# Molybdopterin-guanine dinucleotide biosynthesis protein B and a nanobody: a walk through the substitutions

The target is molybdopterin-guanine dinucleotide biosynthesis protein B from *Bacillus*, possibly one domain of it.

Target sequence: MDKPFIFQITGYQNSGKTTYLNKLLTILARQNVRTVTLKHHGHGGKPNVVEDADSACHIASGAAASLVEGGGRLLLQTENIAWTLEEEINLLTLLRPELILIEGHKHEHFPKLVFLRDRNDVHLLSDLKNIIAVIYQNQEPEEVVNLFPVFHRNDPASIAWVLNYIMSQVIKK

Starting nanobody: QVQLQESGGGLVQAGGSLRLSCAASGSIDNNYYKTWYRQAPGKQREWVATMEPDSSASYASSVEGRFTLSRDNAKNTVYLQMNSLKPEDTAVYYCNLVYGLGQYWGQGTQVTVSS

Here is the predicted structure of the unmutated complex.
Amino acid sequence: MDKPFIFQITGYQNSGKTTYLNKLLTILARQNVRTVTLKHHGHGGKPNVVEDADSACHIASGAAASLVEGGGRLLLQTENIAWTLEEEINLLTLLRPELILIEGHKHEHFPKLVFLRDRNDVHLLSDLKNIIAVIYQNQEPEEVVNLFPVFHRNDPASIAWVLNYIMSQVIKK
Amino acid sequence: QVQLQESGGGLVQAGGSLRLSCAASGSIDNNYYKTWYRQAPGKQREWVATMEPDSSASYASSVEGRFTLSRDNAKNTVYLQMNSLKPEDTAVYYCNLVYGLGQYWGQGTQVTVSS
Repeated sequence: MDKPFIFQITGYQNSGKTTYLNKLLTILARQNVRTVTLKHHGHGGKPNVVEDADSACHIASGAAASLVEGGGRLLLQTENIAWTLEEEINLLTLLRPELILIEGHKHEHFPKLVFLRDRNDVHLLSDLKNIIAVIYQNQEPEEVVNLFPVFHRNDPASIAWVLNYIMSQVIKK
Repeated sequence: QVQLQESGGGLVQAGGSLRLSCAASGSIDNNYYKTWYRQAPGKQREWVATMEPDSSASYASSVEGRFTLSRDNAKNTVYLQMNSLKPEDTAVYYCNLVYGLGQYWGQGTQVTVSS
């Protein structure tokens, strides 16, 4: 069983991570790369759910988990179960992905992009591991331009660069 | 393989205008990011403006409000209208296309803004 390549998109809230991740997904789909995503809900509390979905109703009635499927769609909801990142990755590998894109979990060890909103975020570059490239929003982090590939978040050269990196790792597997 | 040809550069007085064109040898609509970069002597190449596949445009802060991207899909051409030019806009301007994993570059066109 081939293991997927795991890659992280990291940075603080409102740094542009989600928009960028969606751009990558659009292109990866056109390249027929079987990609799944995992997101850490970093605000505390629970992710939002569709309240009138069958799975939400099963959970509200006391089920520990509910799986509803049909028409090529599957919805799994669990409640009051503590998940480790390893368990979440293992669940997703049942789908036999070539690539897992993780939004968040910035202190984990996987290769990652780091998004900087402004100079206040530059400490992430010394705090985080396995940084592959840096994406900035406002001011270019001059002190690190010789250490990492650095791109403005609207510069699509980053997209080509990052995708070529990802594909090189997916193919190696 | 797409080939790009820039044109429209030249010498202009500060406050003046130029329109750069980038003609492609093949279709460039739909899934291409269409981008202009510039490189001043002795400096690294910098991002100037990008038109995304959905036709939305974004601009570097140094040019926003003065430069405008447009395209003509029938001619496979991207334009950069540059108004209120300043001496710091002096650079070689490069047209770039990004399509999935690929990048395509033109040869560049010189823009010189005299004070």

Every structure and every binding outcome here was computed; nothing was measured at the bench.

## E52D

We begin in CDR2, with residues numbered by simple count along each chain. The first mutant was E52D, predicted to be neutral for binding, so the parent stayed as it was. In the parent, the binder's Glu52 formed a salt bridge with the target's Lys23. Asp52 is one carbon shorter but carries the same negative charge, and the model kept the salt bridge. Retaining that charge probably explains why so little changed.

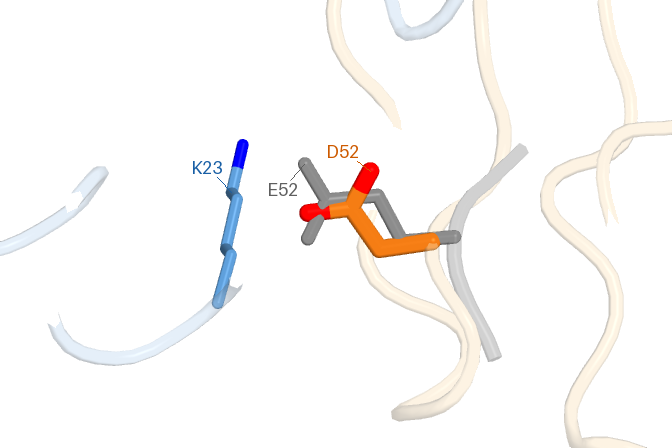
Close-up of E52D with the target's Lys23; the old side chain is gray, the new one orange and the target blue. Only one of the repeated predictions is pictured each time, with dashes for its possible hydrogen bonds; the discussion ignores those that don't recur across predictions.

## Y33P

Next came CDR1 and the substitution Y33P. With it, the binder was predicted to bind the target far less tightly, and the parent was kept. Tyr33 had rested its ring against the target's Pro156 and Ile159, a greasy patch that suits an aromatic side chain. For Pro33, the modelling gave no placement on the target that could be trusted, so there are no new contacts to discuss. The loss of the large aromatic ring is a likely part of the problem.

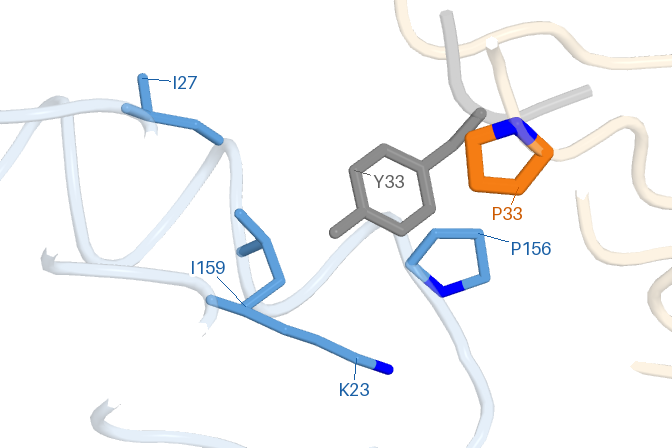
Close-up of Y33P with the target's Lys23, Ile27, Pro156 and Ile159.

## N31Y + Y33F + G100D

This mutant carried three substitutions, two in CDR1 and one in CDR3. It was predicted to outperform the parent, and it became the new parent. Asn31 had hydrogen-bonded to the target's Arg30; Tyr31 gave up that bond but still lay against Arg30. Phe33 stayed on Pro156 and no longer touched Ile159. The largest change was at 100, where Gly100 had made only marginal contact. Asp100 formed a salt bridge with Arg30, a hydrogen bond to Gln31 and a contact with Ile27. Leu101, next door, lost its contact with Asn164's side chain.

An acid facing an arginine is a sensible pairing, and may have helped. But the three arrived together, so the gain can't yet be assigned to any one of them.

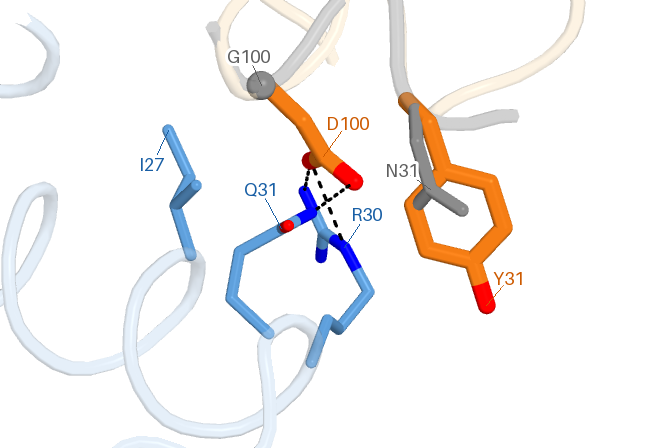
Close-up of N31Y and G100D with the target's Ile27, Arg30 and Gln31.

## Q103I

Staying in CDR3, the next mutant was Q103I. It was predicted to be destabilizing for binding, and the parent was retained. Gln103 sat against the target's Ala160, and Ile103 did the same. Leu101 even regained its contact with Asn164. On contacts alone, this mutant should have looked no worse than the parent, so they don't explain the result.

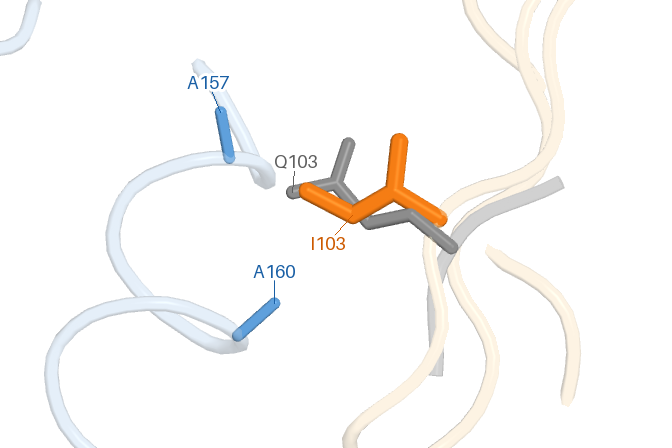
Close-up of Q103I with the target's Ala157 and Ala160.

## D100G

Here one of the three earlier substitutions was reversed on its own: D100G. With it, the binder was predicted to bind less tightly, so Asp100 stayed in the parent. Gly100 has no side chain to offer, and the salt bridge to Arg30 and the hydrogen bond to Gln31 both vanished. Tyr32 moved into contact with Ile27 and Arg30, and Phe33 reached Ile159. Against that, Tyr31 came away from Arg30, Thr50 lost a hydrogen bond to the backbone of Asn154, and Val98 lost Pro156.

The inference is that the negative charge at 100 was worth having beside Arg30. This mutant isolates the position, so Asp100 can now take some credit for the earlier gain.

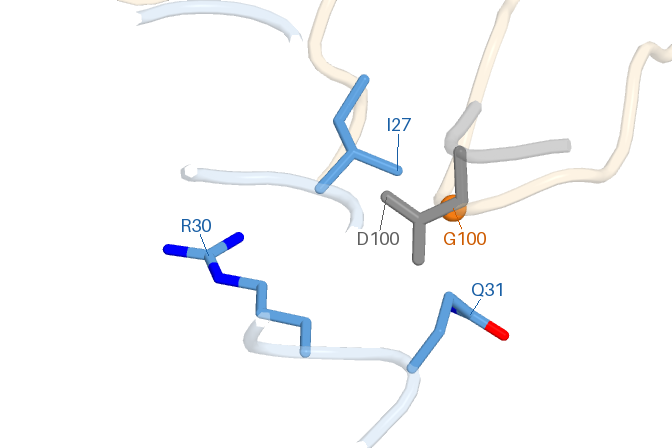
Close-up of D100G with the target's Ile27, Arg30 and Gln31.

## Y31L

Back in CDR1, Y31L gave a mutant predicted to match the parent, which was left unchanged. Tyr31 lay against the target's Arg30, and Leu31 took up the same contact without an aromatic ring. Phe33 also gained a contact with Ile159. Either bulky side chain could apparently cover the carbon-rich part of the arginine, so the ring itself does not seem to be essential here.

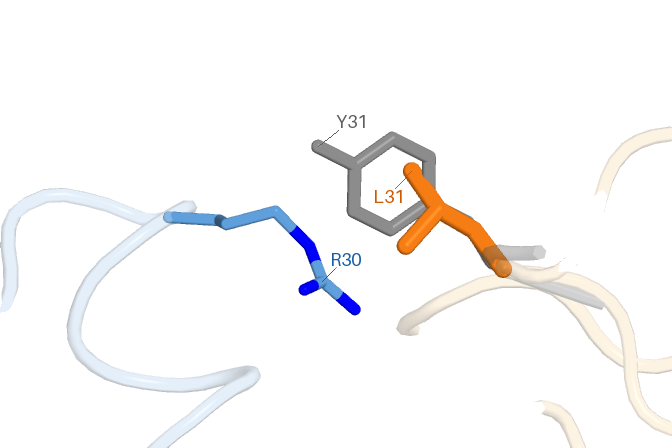
Close-up of Y31L with the target's Arg30.

## V98P

The next substitution, V98P, fell at the start of the CDR3 contacts. It was predicted to be strongly destabilizing for binding, and the parent held. Val98 is a compact, greasy side chain that sat on the target's Pro156. With Pro98, the model no longer settled on a believable arrangement of the two proteins. Proline restricts the backbone, and that may have disturbed the loop, though without a reliable model this remains a guess.

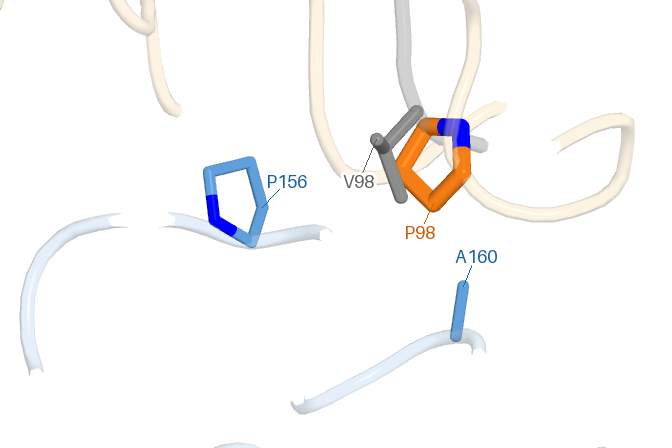
Close-up of V98P with the target's Pro156 and Ala160.

## Q103Y

Position 103 came up again, this time as Q103Y. With it, the binder was predicted to bind the target far less tightly, and Gln103 stayed. Yet the contacts looked richer. Gln103 had touched only Ala160, whereas Tyr103 touched Ala157 and Ala160 and hydrogen-bonded to the backbone of Ala157. Phe33 gained Ile159 as well. The contacts again fail to account for the outcome, and the mutant is a useful warning that a longer list of contacts need not mean a better predicted binder.

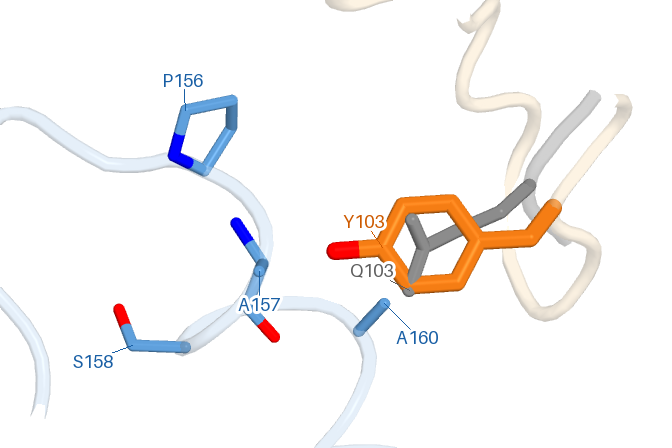
Close-up of Q103Y with the target's Pro156, Ala157, Ser158 and Ala160.

## T50G

We move to CDR2 and T50G, a mutant predicted to underperform the parent by a wide margin. The parent was kept. Thr50 did two jobs: its side chain hydrogen-bonded to the backbone of the target's Asn154, and it also sat against Pro156. Gly50 did neither, and had no lasting contact with the target at all. Losing the whole side chain, polar and greasy parts together, is the probable cause.

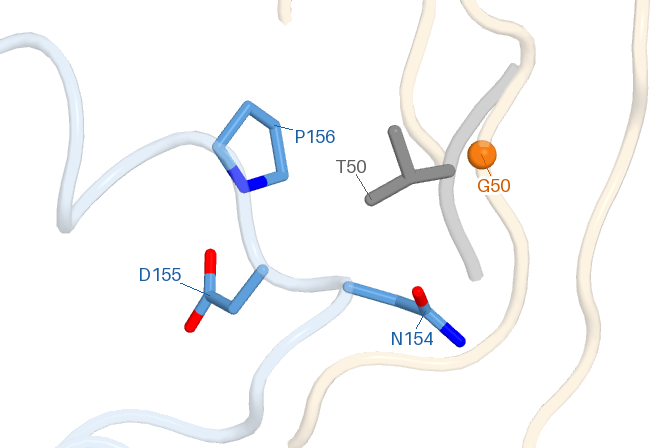
Close-up of T50G with the target's Asn154, Asp155 and Pro156.

## D100I

Position 100 returned with D100I, predicted to be strongly destabilizing for binding. Asp100 therefore remained. Ile100 filled space well enough, touching Ile27, Gln31 and Leu163, but it could not replace the salt bridge to Arg30 or the hydrogen bond to Gln31. Tyr32 and Phe33 gained contacts nearby, while Tyr31 lost Arg30, Tyr37 lost its packing against Asp155, and Thr50 lost its hydrogen bond to Asn154's backbone.

Taken with D100G, this suggests that charge matters more than bulk at this position.

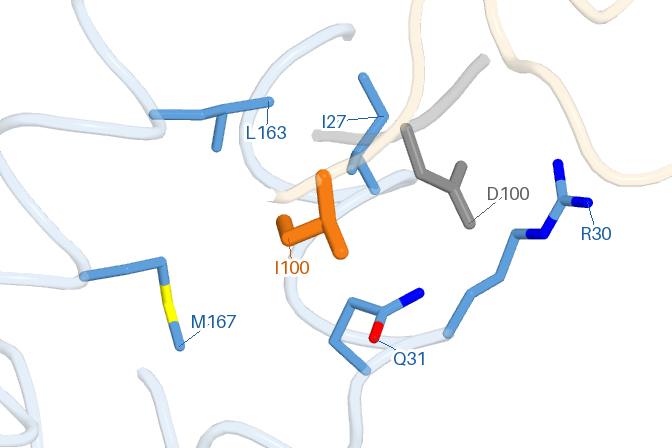
Close-up of D100I with the target's Ile27, Arg30, Gln31, Leu163 and Met167.

## T50L

With T50L, the binder was predicted to bind far less tightly than the parent, which carried on unchanged. Leu50 kept the contact with Pro156 and added one with Asn154. What it could not keep was the hydrogen bond to Asn154's backbone, since leucine's side chain has no polar group. Ser58, also in CDR2, lost its contact with Asn154 too. The missing hydrogen bond is a reasonable suspect, and the larger side chain may not have fitted as well.

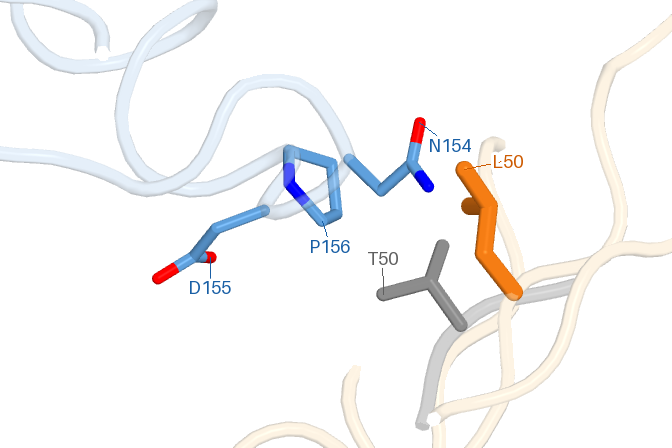
Close-up of T50L with the target's Asn154, Asp155 and Pro156.

## S58H

The next mutant carried S58H, and it was predicted to outperform the parent. It became the new parent. Ser58 is small and touched the target's Asn154; His58 touched the same residue and nothing new. The likely advantage is that histidine offers a larger, still polar surface to a polar asparagine, but the contacts give only modest support for that.

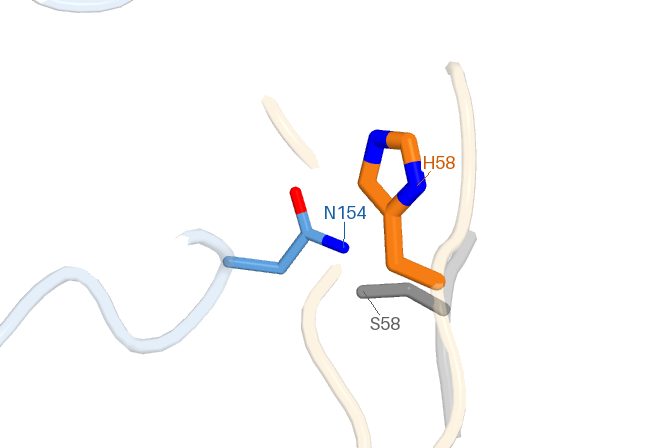
Close-up of S58H with the target's Asn154.

## F33Y + T35V + E52R

Three substitutions came together here, two in CDR1 and one in CDR2. The mutant was predicted to be strongly destabilizing for binding, and the parent stayed. Tyr33 hydrogen-bonded to Lys23 and kept Pro156, but lost Ile159. Val35 held the contact with Pro156 that Thr35 had made. At 52, the salt bridge with Lys23 disappeared: Arg52 hydrogen-bonded to Asn154 but placed its positive charge near the target's Arg153. In CDR3, Asp100 lost its hydrogen bond to Gln31, and Leu101 lost both Met167 and its backbone hydrogen bond to Asn164.

Reversing the charge at 52 looks like the most obvious liability, but this mutant can't separate it from the other two.

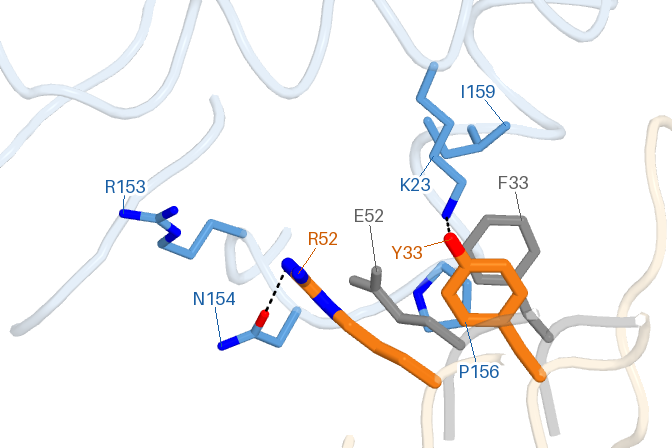
Close-up of F33Y and E52R with the target's Lys23, Arg153, Asn154, Pro156 and Ile159.

## K34M

K34M, in CDR1, gave a mutant predicted to bind the target more tightly, and it was carried forward as the new parent. Neither Lys34 nor Met34 had a steady contact with the target, so any benefit had to be indirect. Elsewhere, Asp29 formed a salt bridge with Arg30, and Tyr31 reached Thr26 and Ile27. In exchange, Thr35 lost Pro156, Trp47 lost His152 and Asp100 lost Ile27. Removing a positive charge from a binder that faces several target lysines and arginines may have helped, but the contacts don't settle it.

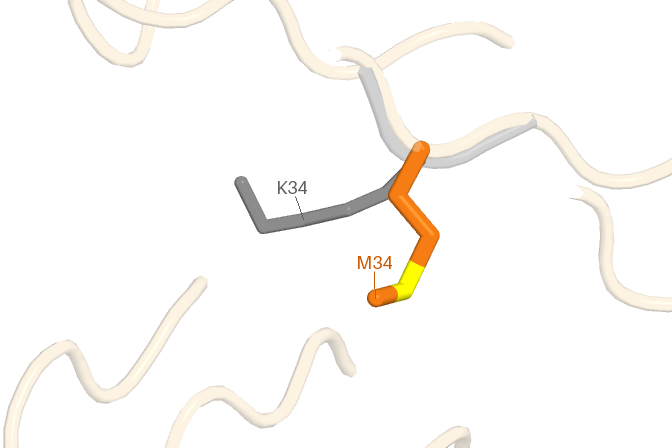
Close-up of K34M, where no target residue is close enough to be drawn.

## E52W

Position 52 was then tried as E52W. This mutant was predicted to underperform the parent, so Glu52 stayed. Trp52 covered Lys23 and Asn154 with a large aromatic surface, but the salt bridge with Lys23 was gone, and Thr50 lost its hydrogen bond to Asn154's backbone. Extra surface apparently did not make up for the missing negative charge.

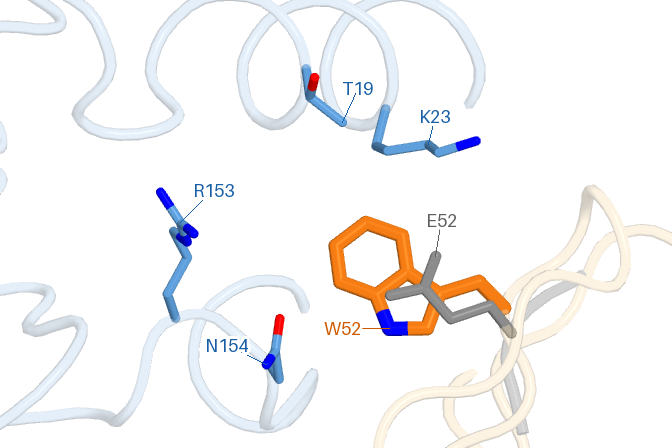
Close-up of E52W with the target's Thr19, Lys23, Arg153 and Asn154.

## T50I

T50I was predicted to be destabilizing for binding, and Thr50 kept its place in the parent. Ile50 is similar in shape to threonine and still rested on Pro156, but it has no hydroxyl group, and the hydrogen bond to Asn154's backbone was lost. Tyr37 and Trp47 also lost their packing against Asp155. Alongside the glycine and leucine mutants, this points to the hydroxyl as the feature worth keeping.

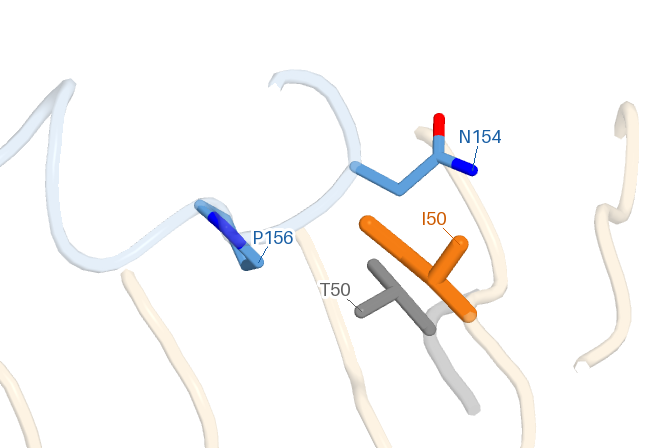
Close-up of T50I with the target's Asn154 and Pro156.

## F33N + T35W + T50L

The last mutant combined F33N and T35W in CDR1 with T50L in CDR2. With all three, the binder was predicted to bind far less tightly, and the parent stood. Phe33 had covered Lys23, Pro156 and Ile159; Thr35 had made only slight contact with Pro156; Thr50 had its usual hydrogen bond and Pro156 contact. No trustworthy model of the mutant complex emerged. T50L alone had already been predicted to be harmful in an earlier parent, so it may have contributed, while the shares of the other two remain unknown.

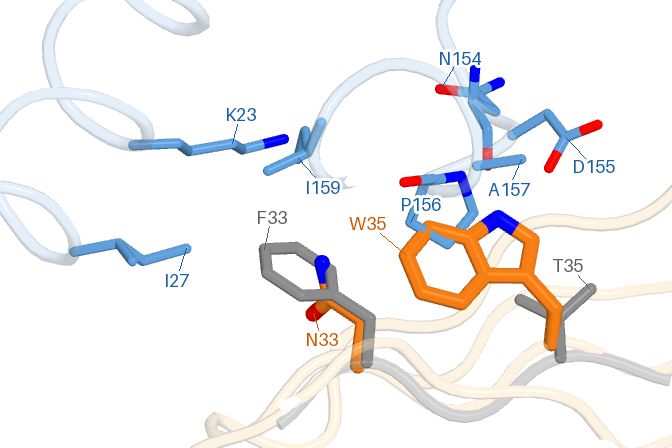
Close-up of F33N and T35W, laid onto the earlier design's pose, with the target's Lys23, Ile27, Asn154, Asp155, Pro156, Ala157 and Ile159.

## The final design

The best design was the parent left standing after K34M. It carries N31Y, Y33F, K34M, S58H and G100D, and was predicted to bind far better than the starting nanobody.

Final nanobody: QVQLQESGGGLVQAGGSLRLSCAASGSIDNYYFMTWYRQAPGKQREWVATMEPDSSAHYASSVEGRFTLSRDNAKNTVYLQMNSLKPEDTAVYYCNLVYDLGQYWGQGTQVTVSS

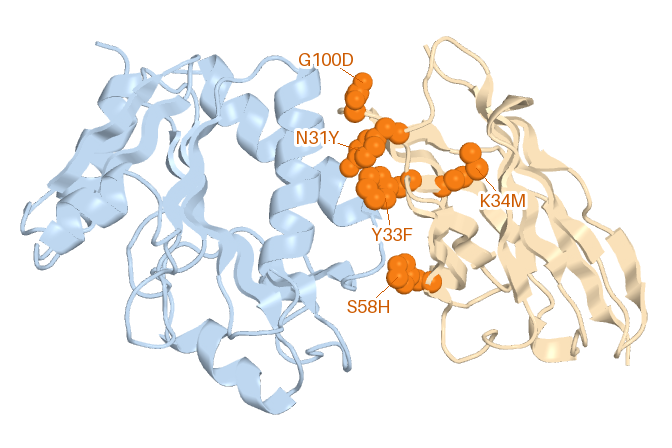
The whole final complex, with the target in pale blue, the binder in pale orange and the side chains that differ from the start as orange spheres.

## What this target wants from a binder

The predictions favor matching charge to the target's basic residues. At 100, aspartate beside Arg30 outranked both glycine and isoleucine. At 52, a negative charge facing Lys23 served well as either glutamate or aspartate; tryptophan was worse, and arginine appeared only in a failing combination.

Around Pro156, they favor side chains that fit closely. Position 50 wants threonine, which pairs a small greasy surface with a hydrogen bond to Asn154's backbone; glycine, leucine and isoleucine all lost that bond and ranked lower. Position 98 favors valine over proline. Position 33 appears to want an aromatic ring: proline did badly, asparagine did badly in company, and the choice between phenylalanine and tyrosine was never isolated.

Elsewhere, 31 accepts tyrosine or leucine against Arg30, 58 favors histidine over serine beside Asn154, and 34 favors methionine over lysine without touching the target. Glutamine is best left at 103, although the contacts don't say why. Position 35 was changed only in combinations, so its needs remain open. Tyr37, Trp47, Tyr99 and Leu101 also contribute modelled contacts but were never varied, so keeping them is the cautious choice.

The predictions advise against proline at 33 or 98, against giving up the acids at 52 and 100, and against trading Thr50's hydrogen bond for more grease.